An antibody Fv against a class II aldolase/adducin domain protein

The surface this antibody covers is mostly helical, a stretch of hydrophobic side chains interspersed with acidic ones and a few basic ones. It belongs to a class II aldolase/adducin N-terminal domain-containing protein from the FCB group of bacteria. The structures and outcomes that follow are all model predictions, untested by experiment.

The target sequence is: MVIQKWTAKMKPMQRPEFIETLKELNHLYRKHGRVVWSRVHNELYGGHVIFMERDFPDIQTLDTDETHSLEPDIFETKVRLLESVVPGSVVVTHYHAVDMA

The starting Fv is: VH: DVQLQESGPSLVKPSQTLSLTCSVTGDVERGRILSWIRKFPGNRLEYMGYVLKRGRAVYNPSLKSRISITRDTSKNQYYLDLNSVTTEDTATYYCANWPFDYWGQGTLVTVSA VL: DIVLTQSPATLSVTPGNSVSLSCRASQSVMKILHWYQQKSHESPRLLIKYASQRESGIPSRFRGRGRGTRFRLSINSVETEDFGMYFCQQQSVLTATFGGGTKLEIK

Numbering runs sequentially along each chain, with no antibody scheme applied. Binder residues carry VH or VL, and all others belong to the target. At the outset, VH covers P72, F75, E76, V79 and E83, while VL reaches I59, D63, T67 and L70 and extends to L82. Each candidate is built on the baseline, the best design so far, and compared with it.

Q: What happens when VL takes Y to L at position 50 and S to D at position 92?

A: The prediction is about level, so the baseline stays. In CDR-L2, VL Y50 lies against T67 and L70 and hydrogen bonds to the T67 backbone. Leucine keeps the packing without the bond. VL residue 92 only grazes F75 in either form, and VL Q91 loses L70.

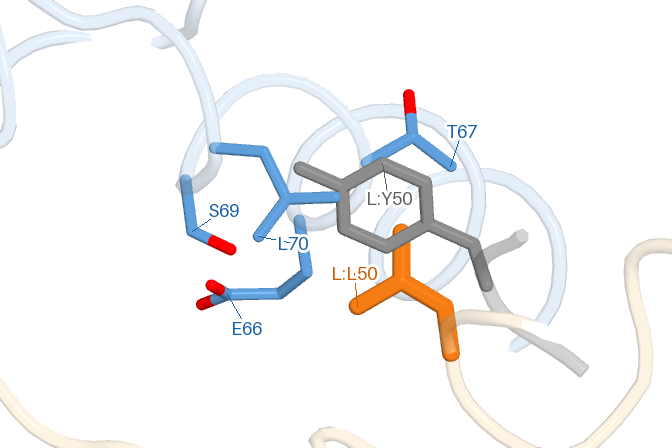
VL Y to L at position 50, with the old side chain gray, the new one orange, and target E66, T67, S69 and L70 blue. Throughout, dashed lines are the polar contacts of just the one model drawn; the text goes by what most predictions agree on, which may be fewer bonds.

Q: What about I to K at VH position 33 with Y to G at VL position 50?

A: This candidate falls far behind in the prediction, with no reliable bound structure. VH I33, in CDR-H1, normally rests on P72, F75 and E76. A charge in that partly hydrophobic spot could hurt, as could removing the side chain that covers T67 and L70, but the two cannot be separated.

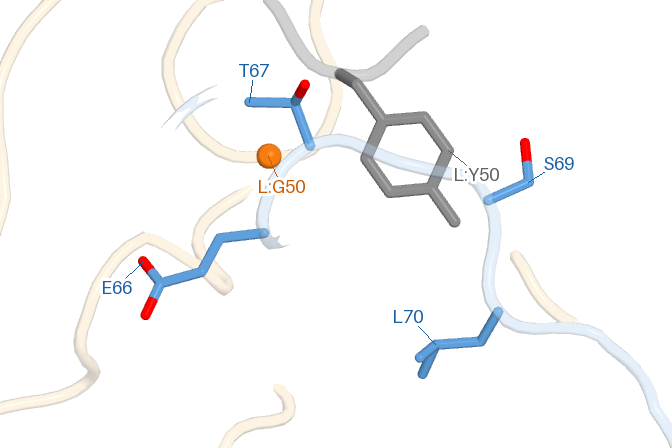
VL Y to G at position 50, near E66, T67, S69 and L70.

Q: Suppose VL takes M to S at position 30 and Q to Y at position 91?

A: The modelled interaction gets weaker. VL M30 only brushes H94, and serine finds a hydrogen bond to E66, but VL Y91 holds no steady contact where glutamine met L70. Although some contacts appear elsewhere, VH I33 loses E76, VH L52 loses V79, and VH W98 loses its bond to the L70 backbone. The shifts may outweigh the new bond.

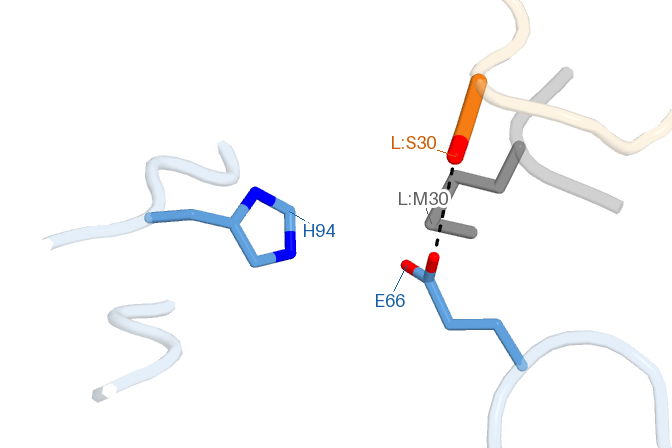
VL M to S at position 30, with E66 and H94.

Q: How does V to F at VL position 93 fare?

A: It draws level in silico and is not kept. This CDR-L3 valine touches K78, V79 and L82. Phenylalanine keeps L82 and trades the others for V90, apparently an even exchange.

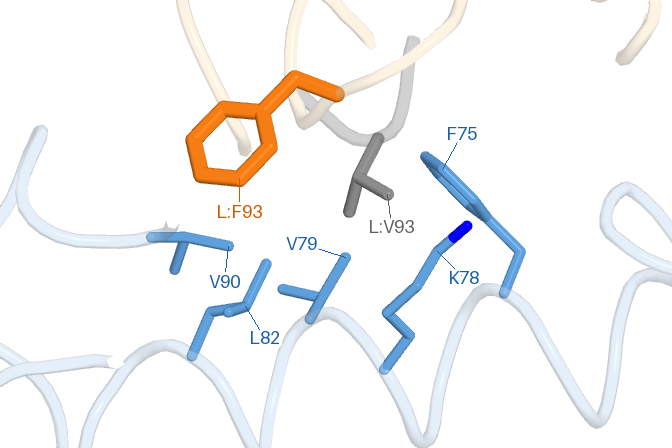
VL V to F at position 93, among F75, K78, V79, L82 and V90.

Q: What if CDR-H2 takes Y to R at VH position 50 and L to F at VH position 52?

A: The pair underperforms badly in silico, and the model cannot place the antibody with confidence. In the baseline, VH Y50 sits on F75, and VH L52 on E76 and V79. A ring may fit poorly in the leucine's space, though this candidate cannot tell us which mutation matters.

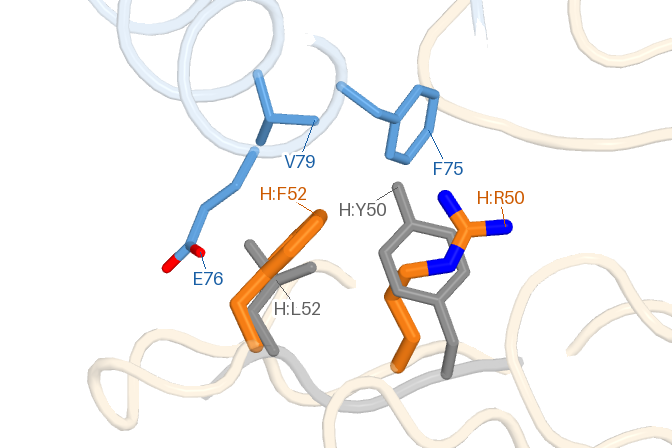
VH L to F at position 52 and Y to R at position 50, beside F75, E76 and V79.

Q: And Y to I at VL position 50, by itself?

A: The modelled interaction is essentially unchanged, and tyrosine stays. Like leucine, isoleucine covers T67 and L70 without the backbone hydrogen bond, suggesting that the bond is dispensable. Meanwhile VL L94 gains V79, and VL V93 lets go of K78 and L82.

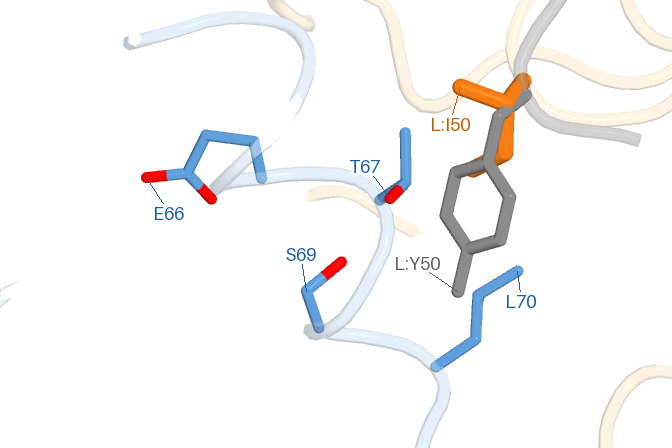
VL Y to I at position 50, near E66, T67, S69 and L70.

Q: What follows from L to I at VH position 52 with K to E at VL position 31?

A: The candidate comes out far behind in the prediction, without a dependable binding arrangement. VL K31, in CDR-L1, lies against D63, so glutamate would put acid beside acid. Isoleucine branches closer to the backbone than leucine and may sit differently on E76 and V79. Either could contribute.

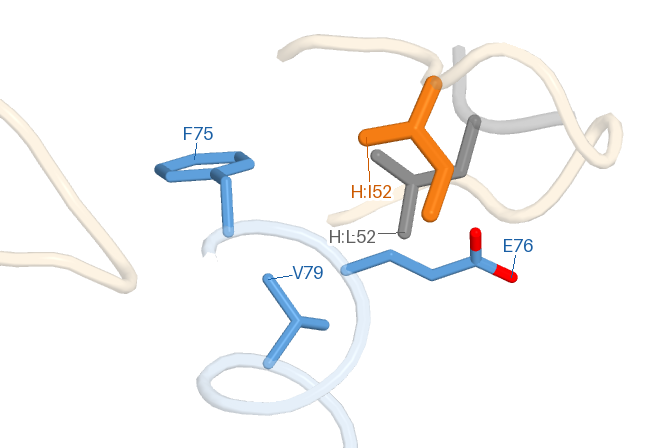
VH L to I at position 52, with F75, E76 and V79.

Q: Does K to R at VH position 53 with V to I at VL position 93 change anything?

A: Hardly, in the prediction, and neither is kept. VH K53 scarcely reaches E76, whereas VH R53 bonds to it through a backbone hydrogen bond. VL I93 keeps the valine's contacts. VH L52 gains F75, but VH I33 loses it, and VH R32 gives up P72 and its salt bridge to E76. Gains and losses seem to cancel.

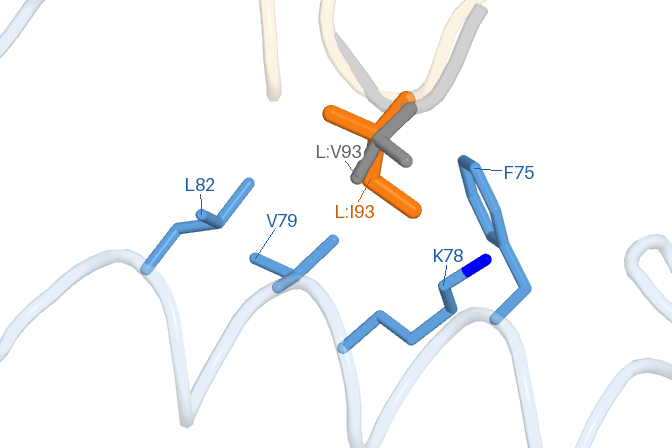
VL V to I at position 93, with F75, K78, V79 and L82.

Q: How about I to D at VH position 33 with L to I at VH position 52?

A: The modelled interaction gets much weaker, and no trustworthy complex emerges. Aspartate would replace the hydrophobic contact with P72 and F75 by a negative charge next to E76. That is a plausible cause, but VH I52 has now appeared in two such setbacks and cannot be cleared.

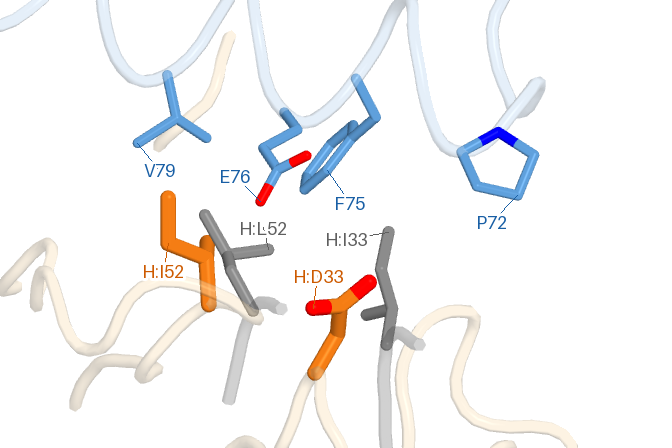
VH L to I at position 52 and I to D at position 33, facing P72, F75, E76 and V79.

Q: What does K to Y at VL position 31 do alone?

A: It underperforms by a wide margin in silico, leaving the bound position uncertain. Here a single mutation is responsible. A flexible lysine against D63 gives way to a broad, rigid ring, which perhaps cannot be accommodated, although there are no new contacts to confirm this.

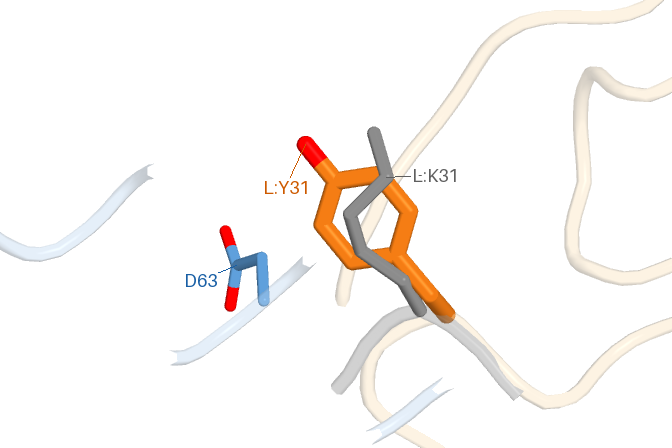
VL K to Y at position 31, beside D63.

Q: What about W to L at VH position 98, in CDR-H3?

A: This comes out ahead in the prediction and becomes the baseline. Tryptophan touches L70, P72 and F75 and hydrogen bonds to the L70 backbone, while leucine keeps only F75. Around it, however, VH L52 and VL L94 gain F75, and VH V58 gains V79. VH R54 also moves away from the like-charged R80, though the VH R32 salt bridge and the VL V93 contact with K78 go. The smaller residue may let its neighbours settle onto the helix.

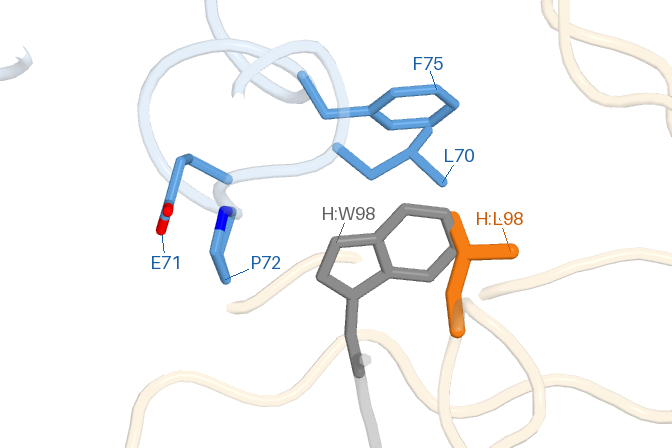
VH W to L at position 98, with L70, E71, P72 and F75.

Q: Now suppose Y to V at VH position 50 joins K to H at VL position 31?

A: The candidate finishes behind in the prediction. VL H31 keeps D63, bonds to its backbone and adds E66, and VH R54 gains a backbone hydrogen bond with E76. But the short VH V50 hardly reaches F75, which VH I33 loses too. Thinner coverage of F75 may be the cost, though neither mutation is isolated.

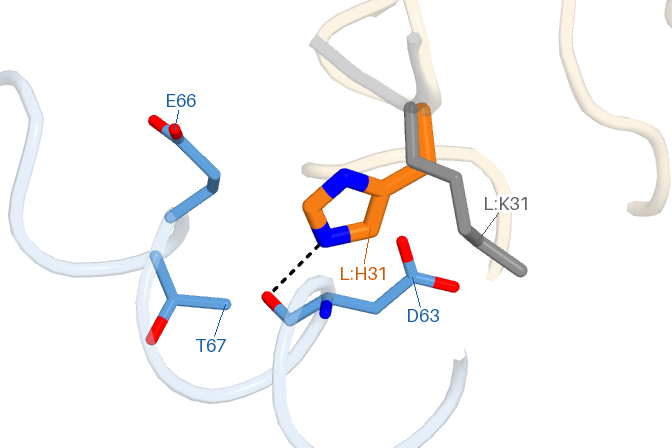
VL K to H at position 31, near D63, E66 and T67.

Q: What if VL takes M to L at position 30 and K to I at position 31?

A: The modelled interaction gets stronger, and both enter the baseline. VL M30, by now resting on H94, becomes a leucine that also reaches E66. VL I31 keeps D63 and adds E66 as well. Acidic side chains have carbon stems that can be packed against, so close fit may matter more here than positive charge. The credit belongs to the pair.

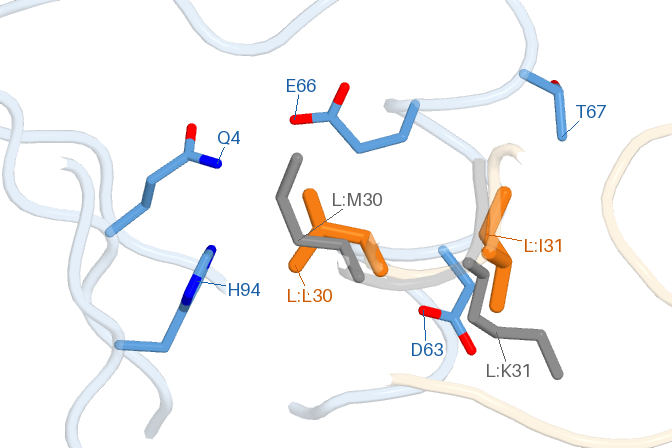
VL M to L at position 30 and K to I at position 31, with Q4, D63, E66, T67 and H94.

Q: How do L to Y at VH position 98 and Y to H at VL position 50 fare together?

A: They underperform the baseline in silico. VH Y98 adds L70 to F75, VL H50 preserves the tyrosine's packing and hydrogen bond, VH P99 gains L70, and VL I32 gains E66. These contacts do not explain the decline, although it would fit a preference for less bulk at VH position 98.

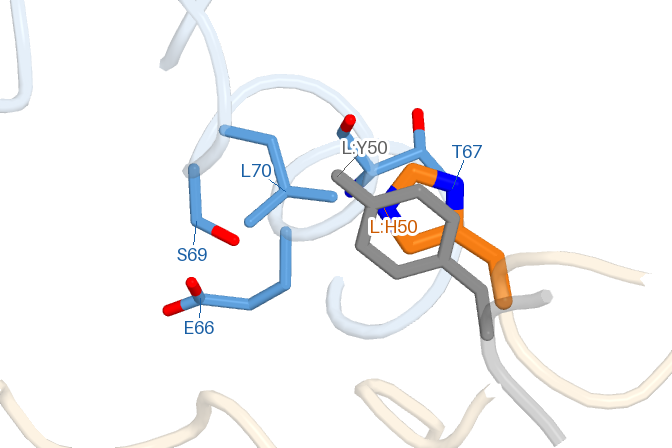
VL Y to H at position 50, near E66, T67, S69 and L70.

Q: What of S to G at VL position 92?

A: The prediction hardly moves, and serine stays. Both residues merely skim F75, as aspartate did, so this side chain seems to contribute little.

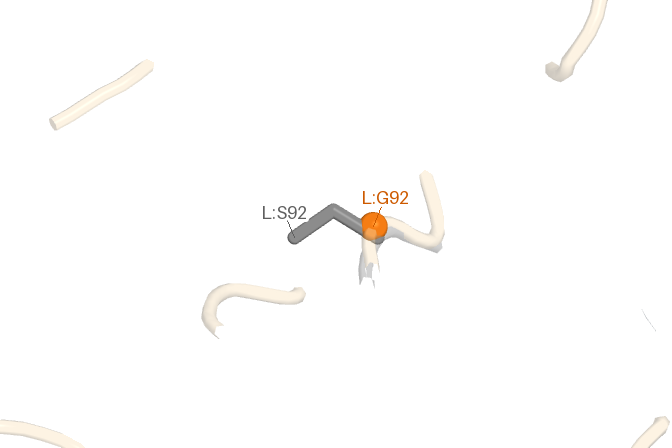
VL S to G at position 92, with no target residue close enough to be drawn.

Q: And Y to R at VH position 50, this time alone?

A: It ties in silico and is not adopted. Arginine lies against F75 as tyrosine does, presumably using its long stem, though VH I33 loses F75. This casts suspicion on VH F52 in the earlier pairing, with the caveat that the baseline has since changed.

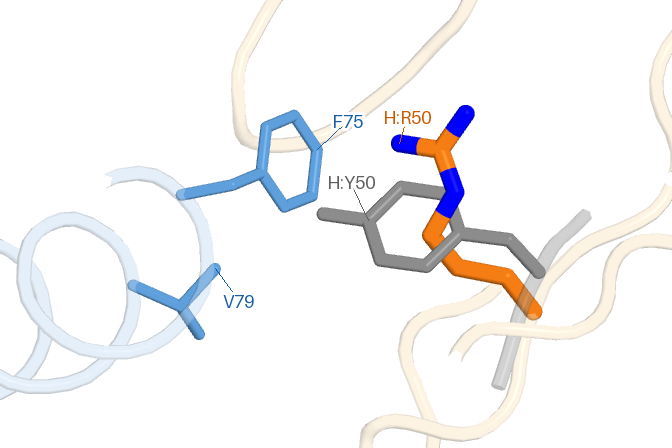
VH Y to R at position 50, with F75 and V79.

Q: What happens when VL takes I to L at position 31 and L to F at position 94?

A: The modelled interaction weakens. VL L31 retains D63 but loses E66, while VL F94 touches L82 just as leucine does. VH R32 and VH I33 regain E76, and VL Y50 bonds to the L70 backbone, yet these do not compensate. Losing E66 may matter, but so may the added bulk in CDR-L3.

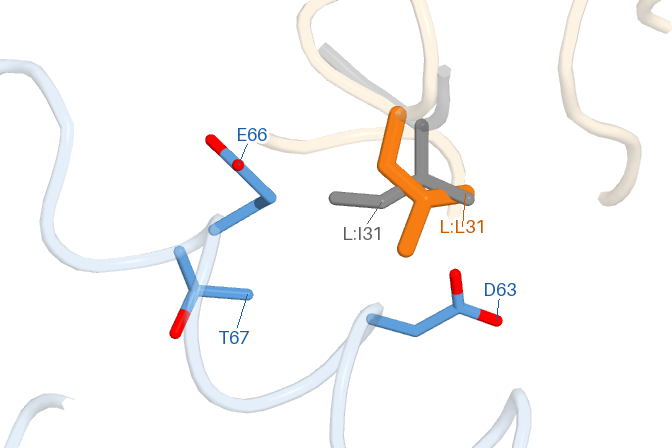
VL I to L at position 31, beside D63, E66 and T67.

Q: What about K to R at VH position 53 with R to D at VH position 54?

A: This candidate outperforms the baseline in silico and replaces it. Where lysine barely meets E76, VH R53 lies against P72 and E76, forming a salt bridge and a backbone hydrogen bond with the latter. VH R54, close to R80 again in the baseline, becomes an aspartate that just grazes E76. VH I33 regains E76, though VH R56 now sits near R80. Since VH R53 brought no net gain with a different partner on an earlier baseline, relieving the repulsion at VH position 54 may be part of the benefit.

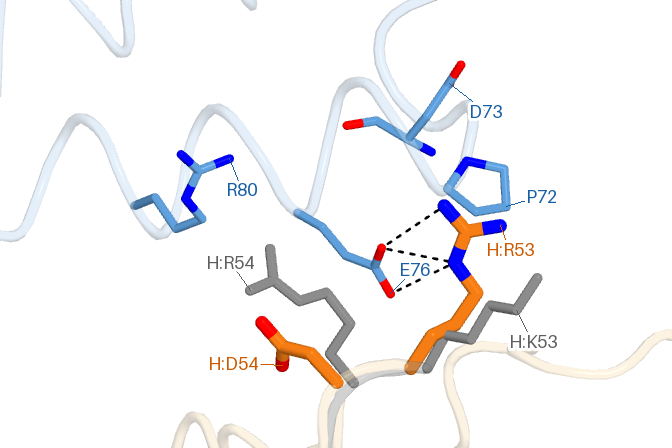
VH K to R at position 53 and R to D at position 54, with P72, D73, E76 and R80.

That candidate is the best overall, far ahead of the start in the prediction and with a confidently modelled interface. It carries VH R53, D54 and L98, together with VL L30 and I31.

Its sequence is: VH: DVQLQESGPSLVKPSQTLSLTCSVTGDVERGRILSWIRKFPGNRLEYMGYVLRDGRAVYNPSLKSRISITRDTSKNQYYLDLNSVTTEDTATYYCANLPFDYWGQGTLVTVSA VL: DIVLTQSPATLSVTPGNSVSLSCRASQSVLIILHWYQQKSHESPRLLIKYASQRESGIPSRFRGRGRGTRFRLSINSVETEDFGMYFCQQQSVLTATFGGGTKLEIK

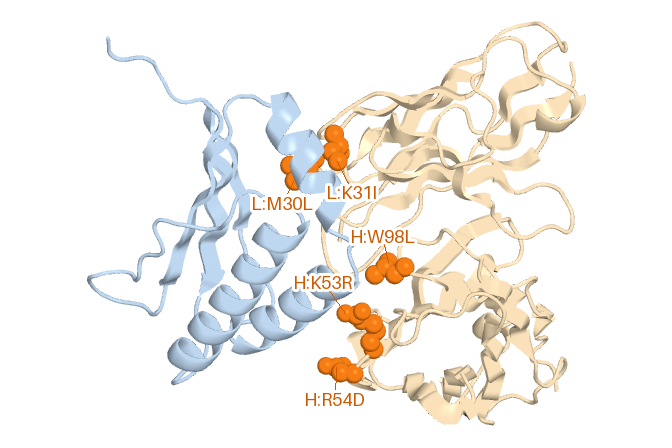
The whole final complex, with the target pale blue, the binder pale orange, and side chains that differ from the start as orange spheres.

So what does this target want? The predictions favor a hydrophobic cover over F75 and V79, supplied by VH I33, L52, V58 and L98 and by VL L94, which also reaches L82. Leucine does better than tryptophan at VH position 98, and VH position 50 seems to need enough length to reach F75, whether tyrosine or arginine. Around this centre, the model places arginines against acids: VH R53 with E76, VH R56 with E83, and the framework residue VL R67 with D63. It prefers VH R53 paired with an aspartate at position 54, near R80.

At the other end, the predictions favor VL L30 and I31 together against D63, E66 and H94. VL position 50 covers T67 and L70 about equally well with tyrosine, leucine or isoleucine, VL Q91 adds to the cover of L70, and VL positions 92 and 93 tolerate the changes tried.

The clearest thing to avoid is tyrosine at VL position 31. Charges at VH position 33, phenylalanine or isoleucine at VH position 52, glutamate at VL position 31 and glycine at VL position 50 are also suspect, though each was seen only alongside another mutation. Throughout, the predictions appear to favor side chains that fit together on the helical surface over those that simply add bulk or another hydrogen bond.